Substitutions in a Nanobody Directed at a Bacterial Plasmid Stabilization Protein

The target was a bacterial plasmid stabilization protein, with the sequence: MTIFYEERFEFDISEVVEYISEDSRAKGKKFAREIRQAILKIPAFPYKHRQSIYFKDDTIRDLIYKGYVIAYMIDEESESITILGMIKYKEKW

The starting nanobody, numbered sequentially rather than by an antibody scheme, was: QVQLVESGGGLVQAGGSLRLSCAASGSISRPLQTGWYRQAPGKQRELVAAIIVIGRINYADSVKGRFTLSRDNAKNTVYLQMNSLKPEDTAVYYCNVIYRGPYWGQGTQVTVSS

This is the structural model for those sequences.
């Protein structure tokens, strides 16, 4: 499966990495690497993560990593995964 | 800070139509989702219609073919055209935007009489 990144996600991760890097540049780089590594594992088991509780859409899943939600969409017809965005996890929606 | 202002609710007879508007104030760019939820007395809030950042529009099964979601980006406004209204559509309708988190409007009452 091919992975596509929505522009919103690239903006989101850049903002979070910039925020972390204000404390430690090394921690910011590590965070970016870990997020992208977690994303690259999605094609092996696209449905492993639960259906999104934020989007009412059966094709959208939530990958949760270190207090962030990474929403991604599965398109079986095109054999692709689109990374939609990254937002801070909140207990109440 | 984002503020959402709904308008267009009211009382209408079954079979009638209403158009809801939700104007967003504040700085939002490429929201992850924009749409409408509704809550009838004694029921949980439920999705009515939402547009996702990639352009897909999701409708609740109960409103498909009757309701149409549209967006005017120049006015930062989303619309819900509600046709062939039924008494079961009676609810408070809430505008919702997911940007850096969820934002909700105050709600607008829609009442459909038989």
């Amino acid at each position: 499966m091919t992975i596509f990144y929505e522009e919103r996600f690239e903006f989101d991760i850049s903002e979070v990495v910039e925020y972390i890097s204000e404390d430690s540049r090394a921690k910011g780089k590590k965070f970016a690497r870990e997020i992208r590594q977690a994303i690259l594992k999605i094609p092996a088991f696209p449905y492993k993560h639960r259906q999104s509780i934020y989007f009412k859409d059966d094709t959208i899943r939530d990958l949760i990593y270190k207090g962030y939600v990474i929403a991604y969409m599965i398109d079986e017809e095109s054999e692709s995964i689109t990374i939609l965005g990254m937002i801070k996890y909140k207990e109440k929606w | 800070q984002v503020q959402l202002v709904e308008s267009g609710g009211g009382l209408v007879q079954a079979g009638g139509s209403l158009r809801l508007s939700c104007a967003a104030s504040g700085s939002i760019s490429r929201p992850l989702q924009t749409g409408w939820y509704r809550q009838a007395p004694g029921k949980q809030r439920e999705l009515v219609a939402a547009i996702i950042v990639i352009g897909r529009i999701n409708y609740a099964d109960s409103v498909k073919g009757r309701f149409t979601l549209s967006r005017d980006n120049a006015k930062n406004t989303v619309y819900l055209q509600m046709n062939s209204l039924k008494p079961e559509d009676t609810a408070v309708y809430y505008c919702n935007v997911i940007y850096r988190g969820p934002y909700w409007g105050q709600g607008t009452q829609v009442t459909v009489s038989s």

Every structure and every effect on binding described here was predicted by computation, not measured.

The first candidate, R30N/P31I, was predicted to bind more weakly than the starting design, which served as the reference. In the binder's CDR1 loop, Asn30 kept the backbone hydrogen bond to target Arg8 but lacked the salt bridge that Arg30 had made with target Glu6. Position 31 only grazed Arg8 as either proline or isoleucine. Removing the charge or the rigid proline may have mattered, but this pair could not separate them.

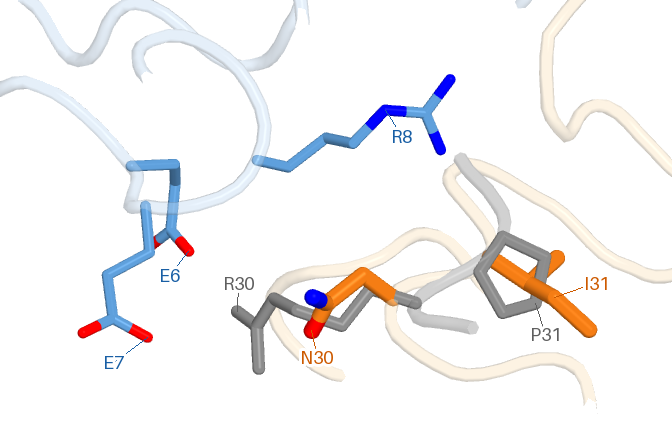
R30N/P31I beside target Glu6, Glu7 and Arg8, with old side chains in gray, new ones in orange and target residues in blue. In every panel, a dashed line is a polar contact in that particular model; a bond that most other predictions lack is treated as absent in the text.

Given R100P in CDR3, the model expected diminished binding. Proline gave up the salt bridge with target Glu15, and binder Tyr99 lost its backbone hydrogen bond to target Arg8, although some packing was gained nearby. Because proline restricts the backbone, a change in loop shape was a plausible cause.

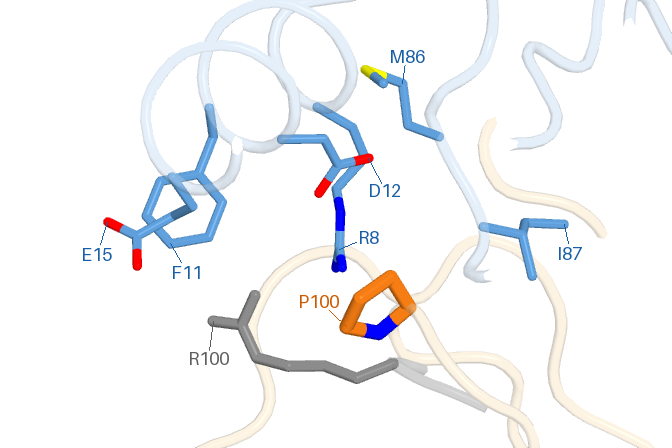
R100P with target Arg8, Asp12, Glu15, Met86 and Ile87.

For L32F in CDR1, the computed outcome was strongly negative for binding. Leu32 had rested against target Arg8 and Phe55, whereas the phenylalanine variant could not be placed on the target reliably. The ring may have been too large for the site, but there were no dependable contacts to confirm this.

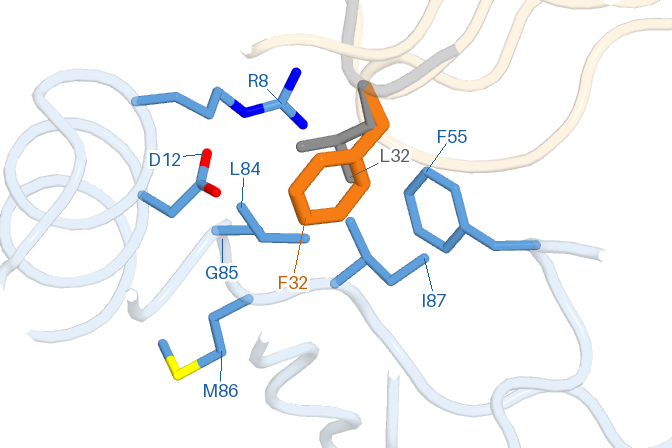
L32F with target Arg8, Phe55, Leu84 and Ile87.

In the L32Q variant, predicted binding was weaker than in the reference. Glutamine still lay against target Arg8 and Phe55 and added a hydrogen bond to target Asp12. However, binder Arg30 and Tyr99 lost their backbone hydrogen bonds to Arg8, while binder Ser29 gained one, and binder Arg100 came close to Arg8's like charge. The new polar contacts apparently did not repay this rearrangement.

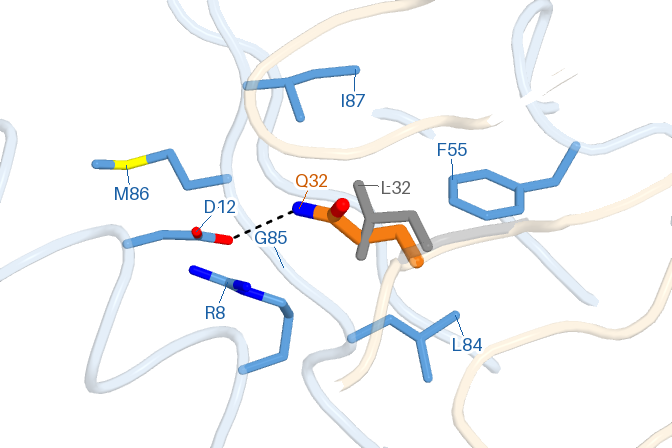
L32Q with target Arg8, Asp12 and Phe55.

With I98G in CDR3, binding was expected to decline. Ile98 had leaned on target Tyr54 and Trp93, and glycine, having no side chain, surrendered that packing. Binder Gln33 also lost contact with target Phe55. This aromatic patch seemed to need a hydrophobic partner, and glycine may also have loosened the loop.

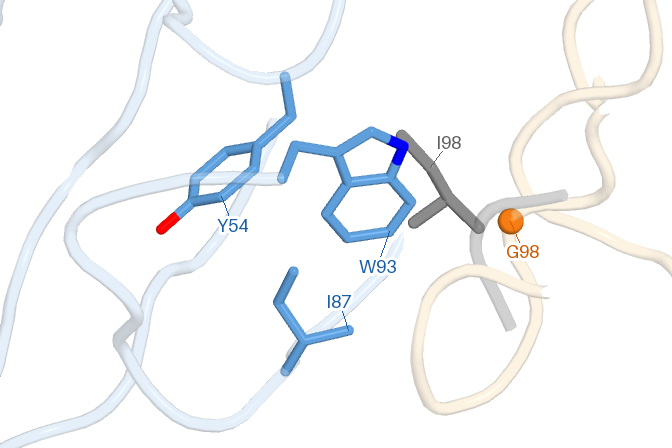
I98G with target Tyr54, Ile87 and Trp93.

The computed effect of S29D in CDR1 was essentially flat, and the starting design remained the reference. Serine and aspartate each made only glancing contact with target Arg8. The added negative charge formed no salt bridge with that arginine, which probably explained the lack of benefit.

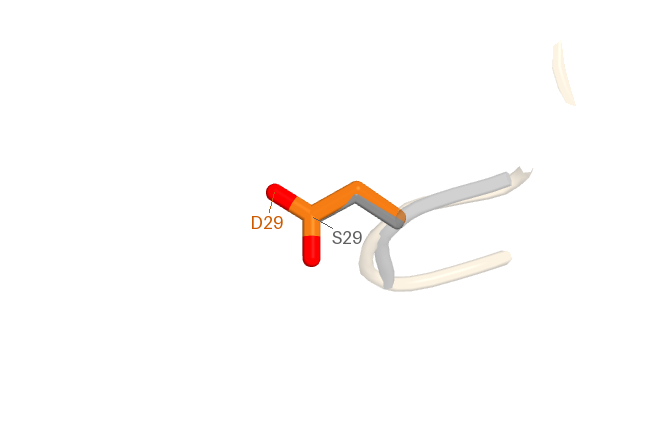
S29D, with no target residue near enough to be drawn.

The L32I/R100I candidate was predicted to hold the target less tightly than the reference. Ile32 retained target Arg8 and Phe55 and also reached Gly85 and Ile87. Ile100 exchanged the salt bridge with target Glu15 for a hydrogen bond between its backbone and that of target Lys88, while binder Ile98 shifted from target Trp93 to Phe55 and Ile87. Wider packing thus brought no improvement, and neither substitution could be blamed alone.

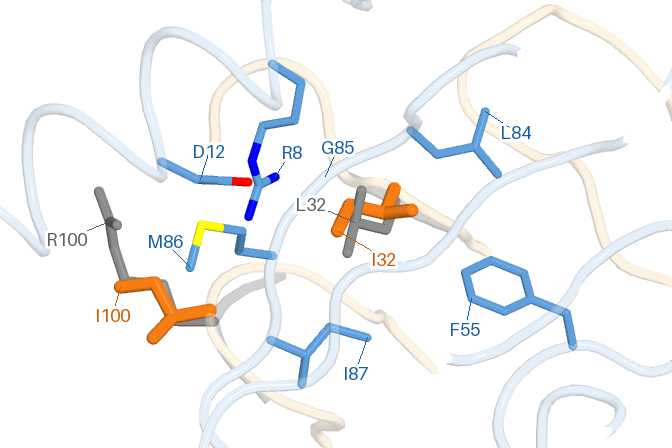
L32I/R100I with target Arg8, Phe55, Gly85 and Ile87.

Given R100Q, the model expected binding to be about unaltered, and the reference was kept. Glutamine lost the salt bridge with target Glu15 and merely brushed target Arg8 and Ile87. That bridge therefore appeared dispensable, as charge pairs competing with water often are, which suggested that the earlier cost of proline arose from more than the missing charge.

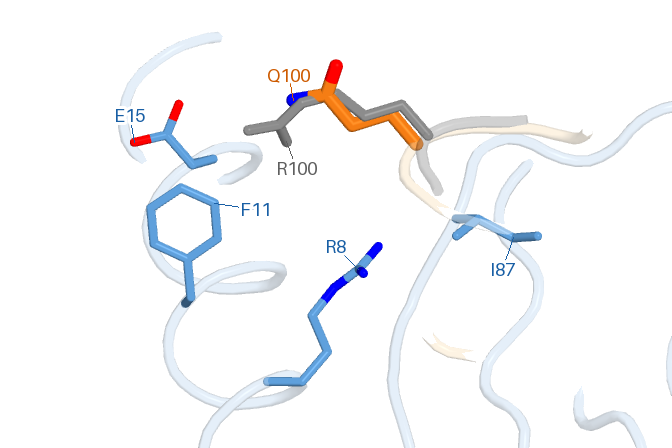
R100Q with target Arg8, Phe11, Glu15 and Ile87.

Computed against the reference, S29Y/V53I was positive for binding, and it became the new reference. Tyr29 lay against target Arg8 and Phe11, a surface that serine had scarcely reached. In CDR2, Ile53 kept valine's contacts with target Glu6 and Leu84 and extended to Arg8, against which binder Tyr99 now also packed. Both larger side chains plausibly buried more surface, although their separate shares were unknown.

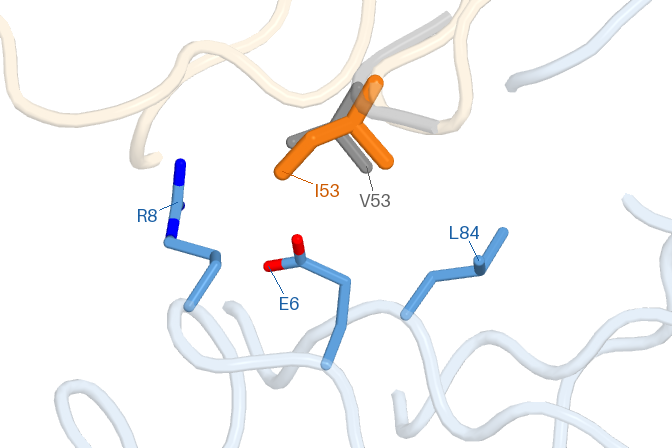
V53I with target Glu6, Arg8 and Leu84.

In the G101Q variant, predicted binding was stronger than in the new reference, and this CDR3 substitution was also carried forward. Gly101 had skimmed target Trp93, and glutamine did no more than skim target Ile87 and Lys90. Elsewhere, binder Leu32 gained packing with target Leu84 and Ile87, and binder Gln33 formed a hydrogen bond to the backbone of target Tyr54. The benefit may therefore have been indirect, perhaps through a less flexible loop.

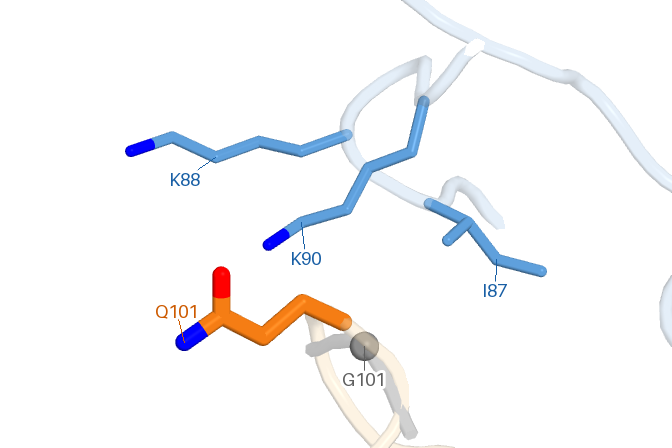
G101Q with target Ile87, Lys88 and Lys90.

With I52L in CDR2, expected binding was about the same, and isoleucine was retained. Ile52 had packed against target Phe55, Asp57 and Ile60, which leucine met only loosely. Binder Gln33 lost its new hydrogen bond and binder Ile53 left target Leu84, while binder Ile98 gained target Phe55. These changes, mostly losses, did not explain the even result.

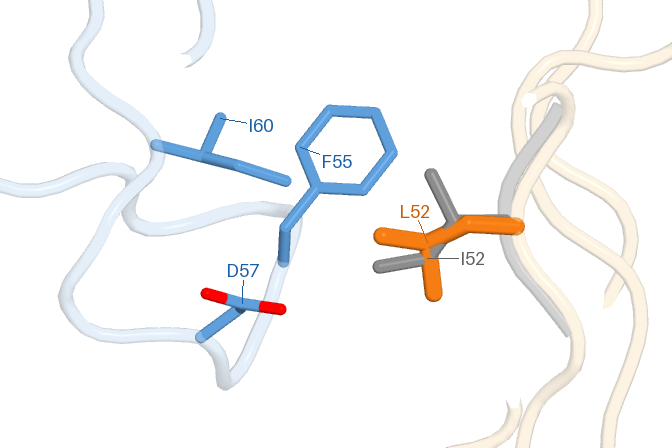
I52L with target Phe55, Asp57 and Ile60.

For R56Y in CDR2, the computed outcome was negative for binding. Arg56 had formed a salt bridge with target Asp57 and a hydrogen bond to target Thr59, whereas tyrosine offered a hydrogen bond to Asp57 and packing against target Met73. Binder Ile52 lost its packing with Asp57, and binder Asn58 moved its hydrogen bond from Asp57 to the backbone of target Lys56. A positive charge seemed to help organize the contacts around this aspartate.

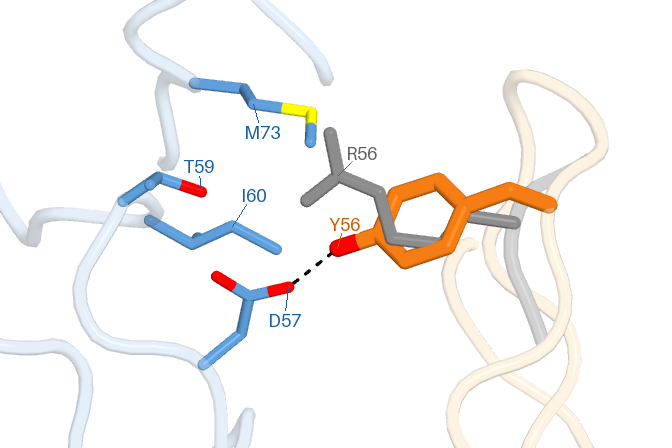
R56Y with target Asp57, Thr59, Ile60 and Met73.

The R30D variant was modelled as binding more weakly than the reference. Aspartate preserved the backbone hydrogen bond to target Arg8 but lost the packing against it and the salt bridge with target Glu6. Binder Ile52 and Ile53 also shed contacts, although binder Pro102 gained one with target Lys90. Repulsion between the new carboxylate and target Glu6 and Glu7 was a likely contributor.

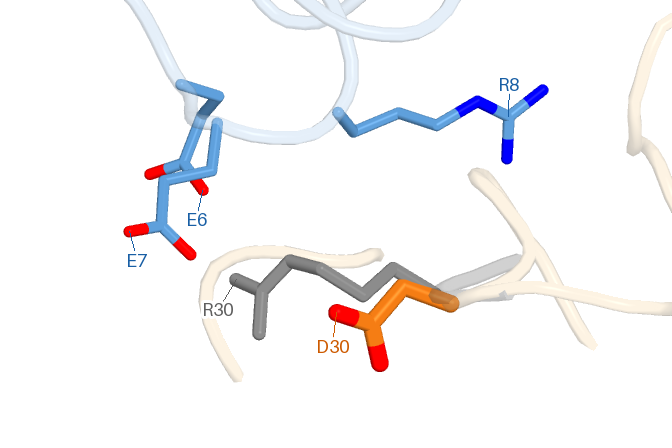
R30D with target Glu6, Glu7 and Arg8.

Given L32S/I98M, the model expected greatly diminished binding. In the reference, Leu32 contacted target Arg8, Phe55, Leu84, Gly85 and Ile87, and Ile98 contacted target Tyr54, Ile87 and Trp93. The variant yielded no trustworthy bound arrangement. Small, polar serine could hardly have replaced the leucine's packing, but methionine was not tested alone and may have contributed.

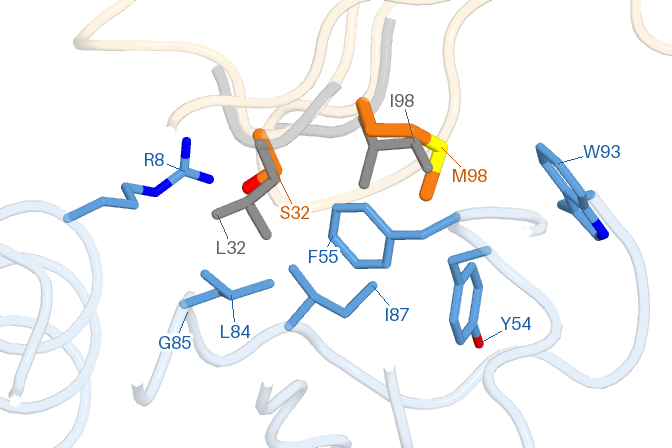
L32S/I98M with target Arg8, Tyr54, Phe55, Ile87 and Trp93.

The computed effect of I53T on binding was strongly negative. Ile53 had fitted against target Glu6, Arg8 and Leu84, while threonine kept only a faint contact with Leu84. Binder Ile52 withdrew from target Asp57 and Ile60, and a new salt bridge between binder Arg30 and target Glu7 did not compensate. Position 53 appeared to need nonpolar bulk despite its charged neighbours, whose aliphatic stems can offer a packing surface.

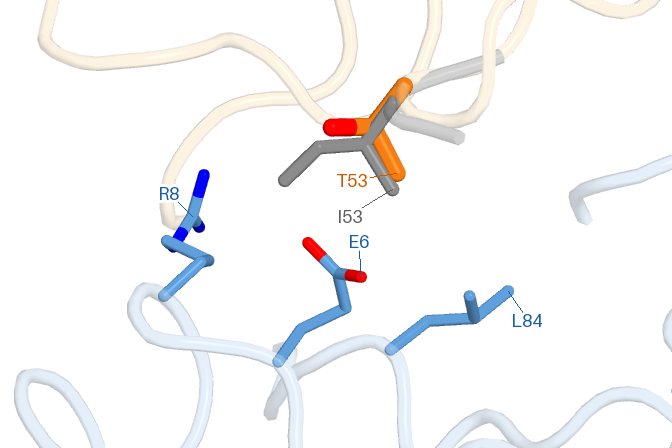
I53T with target Glu6, Arg8 and Leu84.

In the T34M variant, predicted binding was stronger, and this candidate became the reference. Neither threonine nor methionine at this CDR1 position touched the target consistently. Binder Gln33 lost its hydrogen bond to target Tyr54, and binder Ile98 its packing with target Trp93, so the contacts did not account for the gain. Better packing within the nanobody was one untested possibility.

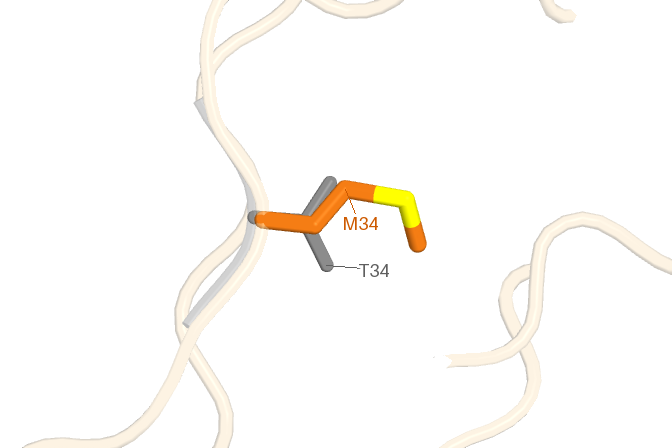
T34M, with no target residue close enough to appear.

With L32Y, binding was expected to fall far below that of the reference. Tyrosine kept leucine's contacts with target Arg8, Phe55 and Ile87, traded Leu84 for Gly85, and added hydrogen bonds to target Asp12 and the backbone of Met86. Yet binder Gln33 parted from target Phe55, and binder Ile52 from target Asp57 and Ile60. Together with L32F, this suggested that an aromatic ring here crowded the surrounding interface.

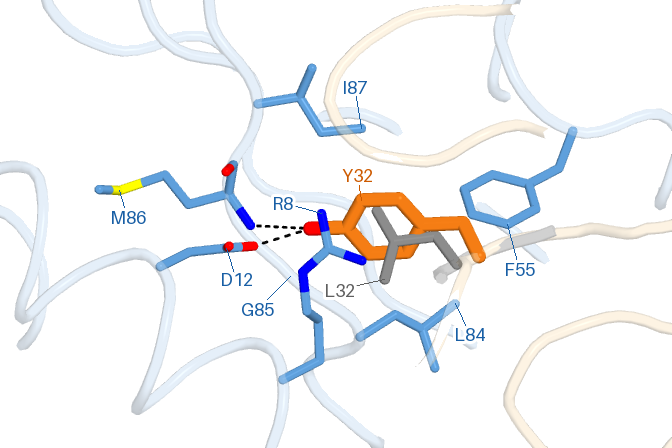
L32Y with target Arg8, Asp12, Phe55, Met86 and Ile87.

Computed against the reference, R30Q was roughly neutral for binding and was not adopted. Glutamine maintained the backbone hydrogen bond to target Arg8 without arginine's packing there or its salt bridge with target Glu6, and binder Ile53 also lost contact with Glu6. This bridge too seemed dispensable. The cost of R30D therefore probably reflected its negative charge, and that of R30N/P31I either the shorter amide or the replacement of proline.

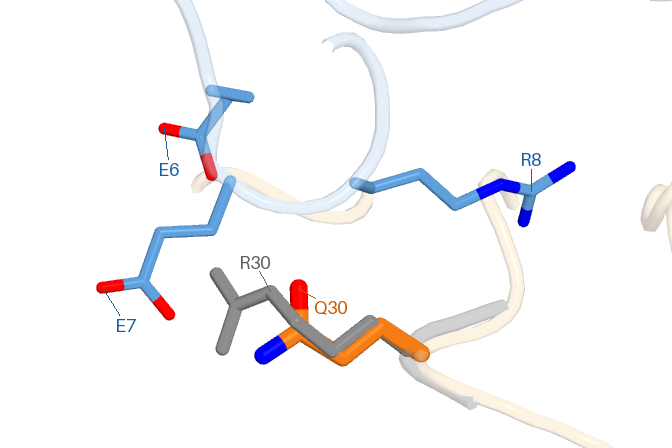
R30Q with target Glu6, Glu7 and Arg8.

The best design overall carried S29Y/T34M/V53I/G101Q. It was predicted to bind far better than the starting nanobody, and its interface was modelled with confidence.

Its sequence was: QVQLVESGGGLVQAGGSLRLSCAASGSIYRPLQMGWYRQAPGKQRELVAAIIIIGRINYADSVKGRFTLSRDNAKNTVYLQMNSLKPEDTAVYYCNVIYRQPYWGQGTQVTVSS

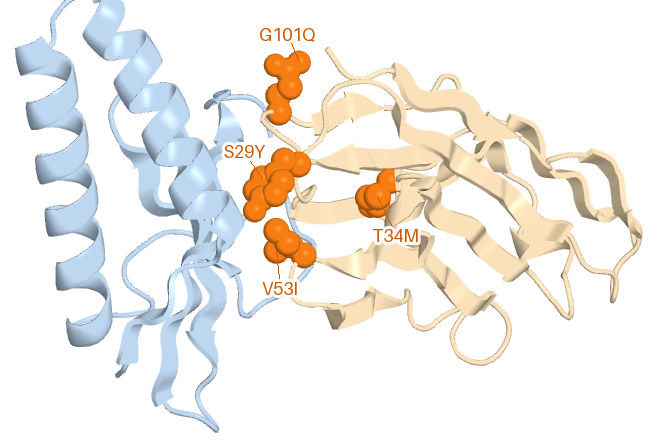
The whole final complex, with the target in pale blue, the binder in pale orange and the side chains of S29Y/T34M/V53I/G101Q as orange spheres.

Overall, the predictions favored closely fitted aliphatic side chains against the target surface formed by Arg8, Tyr54, Phe55, Leu84 and Ile87. On the binder, these were leucine at position 32 and isoleucine at positions 53 and 98, while position 52 accepted either. Tyr29, introduced together with Ile53, extended the interface to target Phe11. The polar contacts that appeared to matter were those of binder Arg56 and Asn58 around target Asp57, and possibly the backbone hydrogen bonds from binder positions 30 and 99 to target Arg8. Binder Met34 and Gln101 were favored despite little or no direct contact.

The predictions disfavored aromatic or polar side chains at binder position 32, threonine at 53, tyrosine at 56, glycine at 98, aspartate at 30 and proline at 100. Arginine and glutamine served about equally at positions 30 and 100, so the salt bridges with target Glu6 and Glu15 each appeared optional. For this target, predicted binding was best served by preserving the fit of the hydrophobic centre, even where a substitution offered additional hydrogen bonds.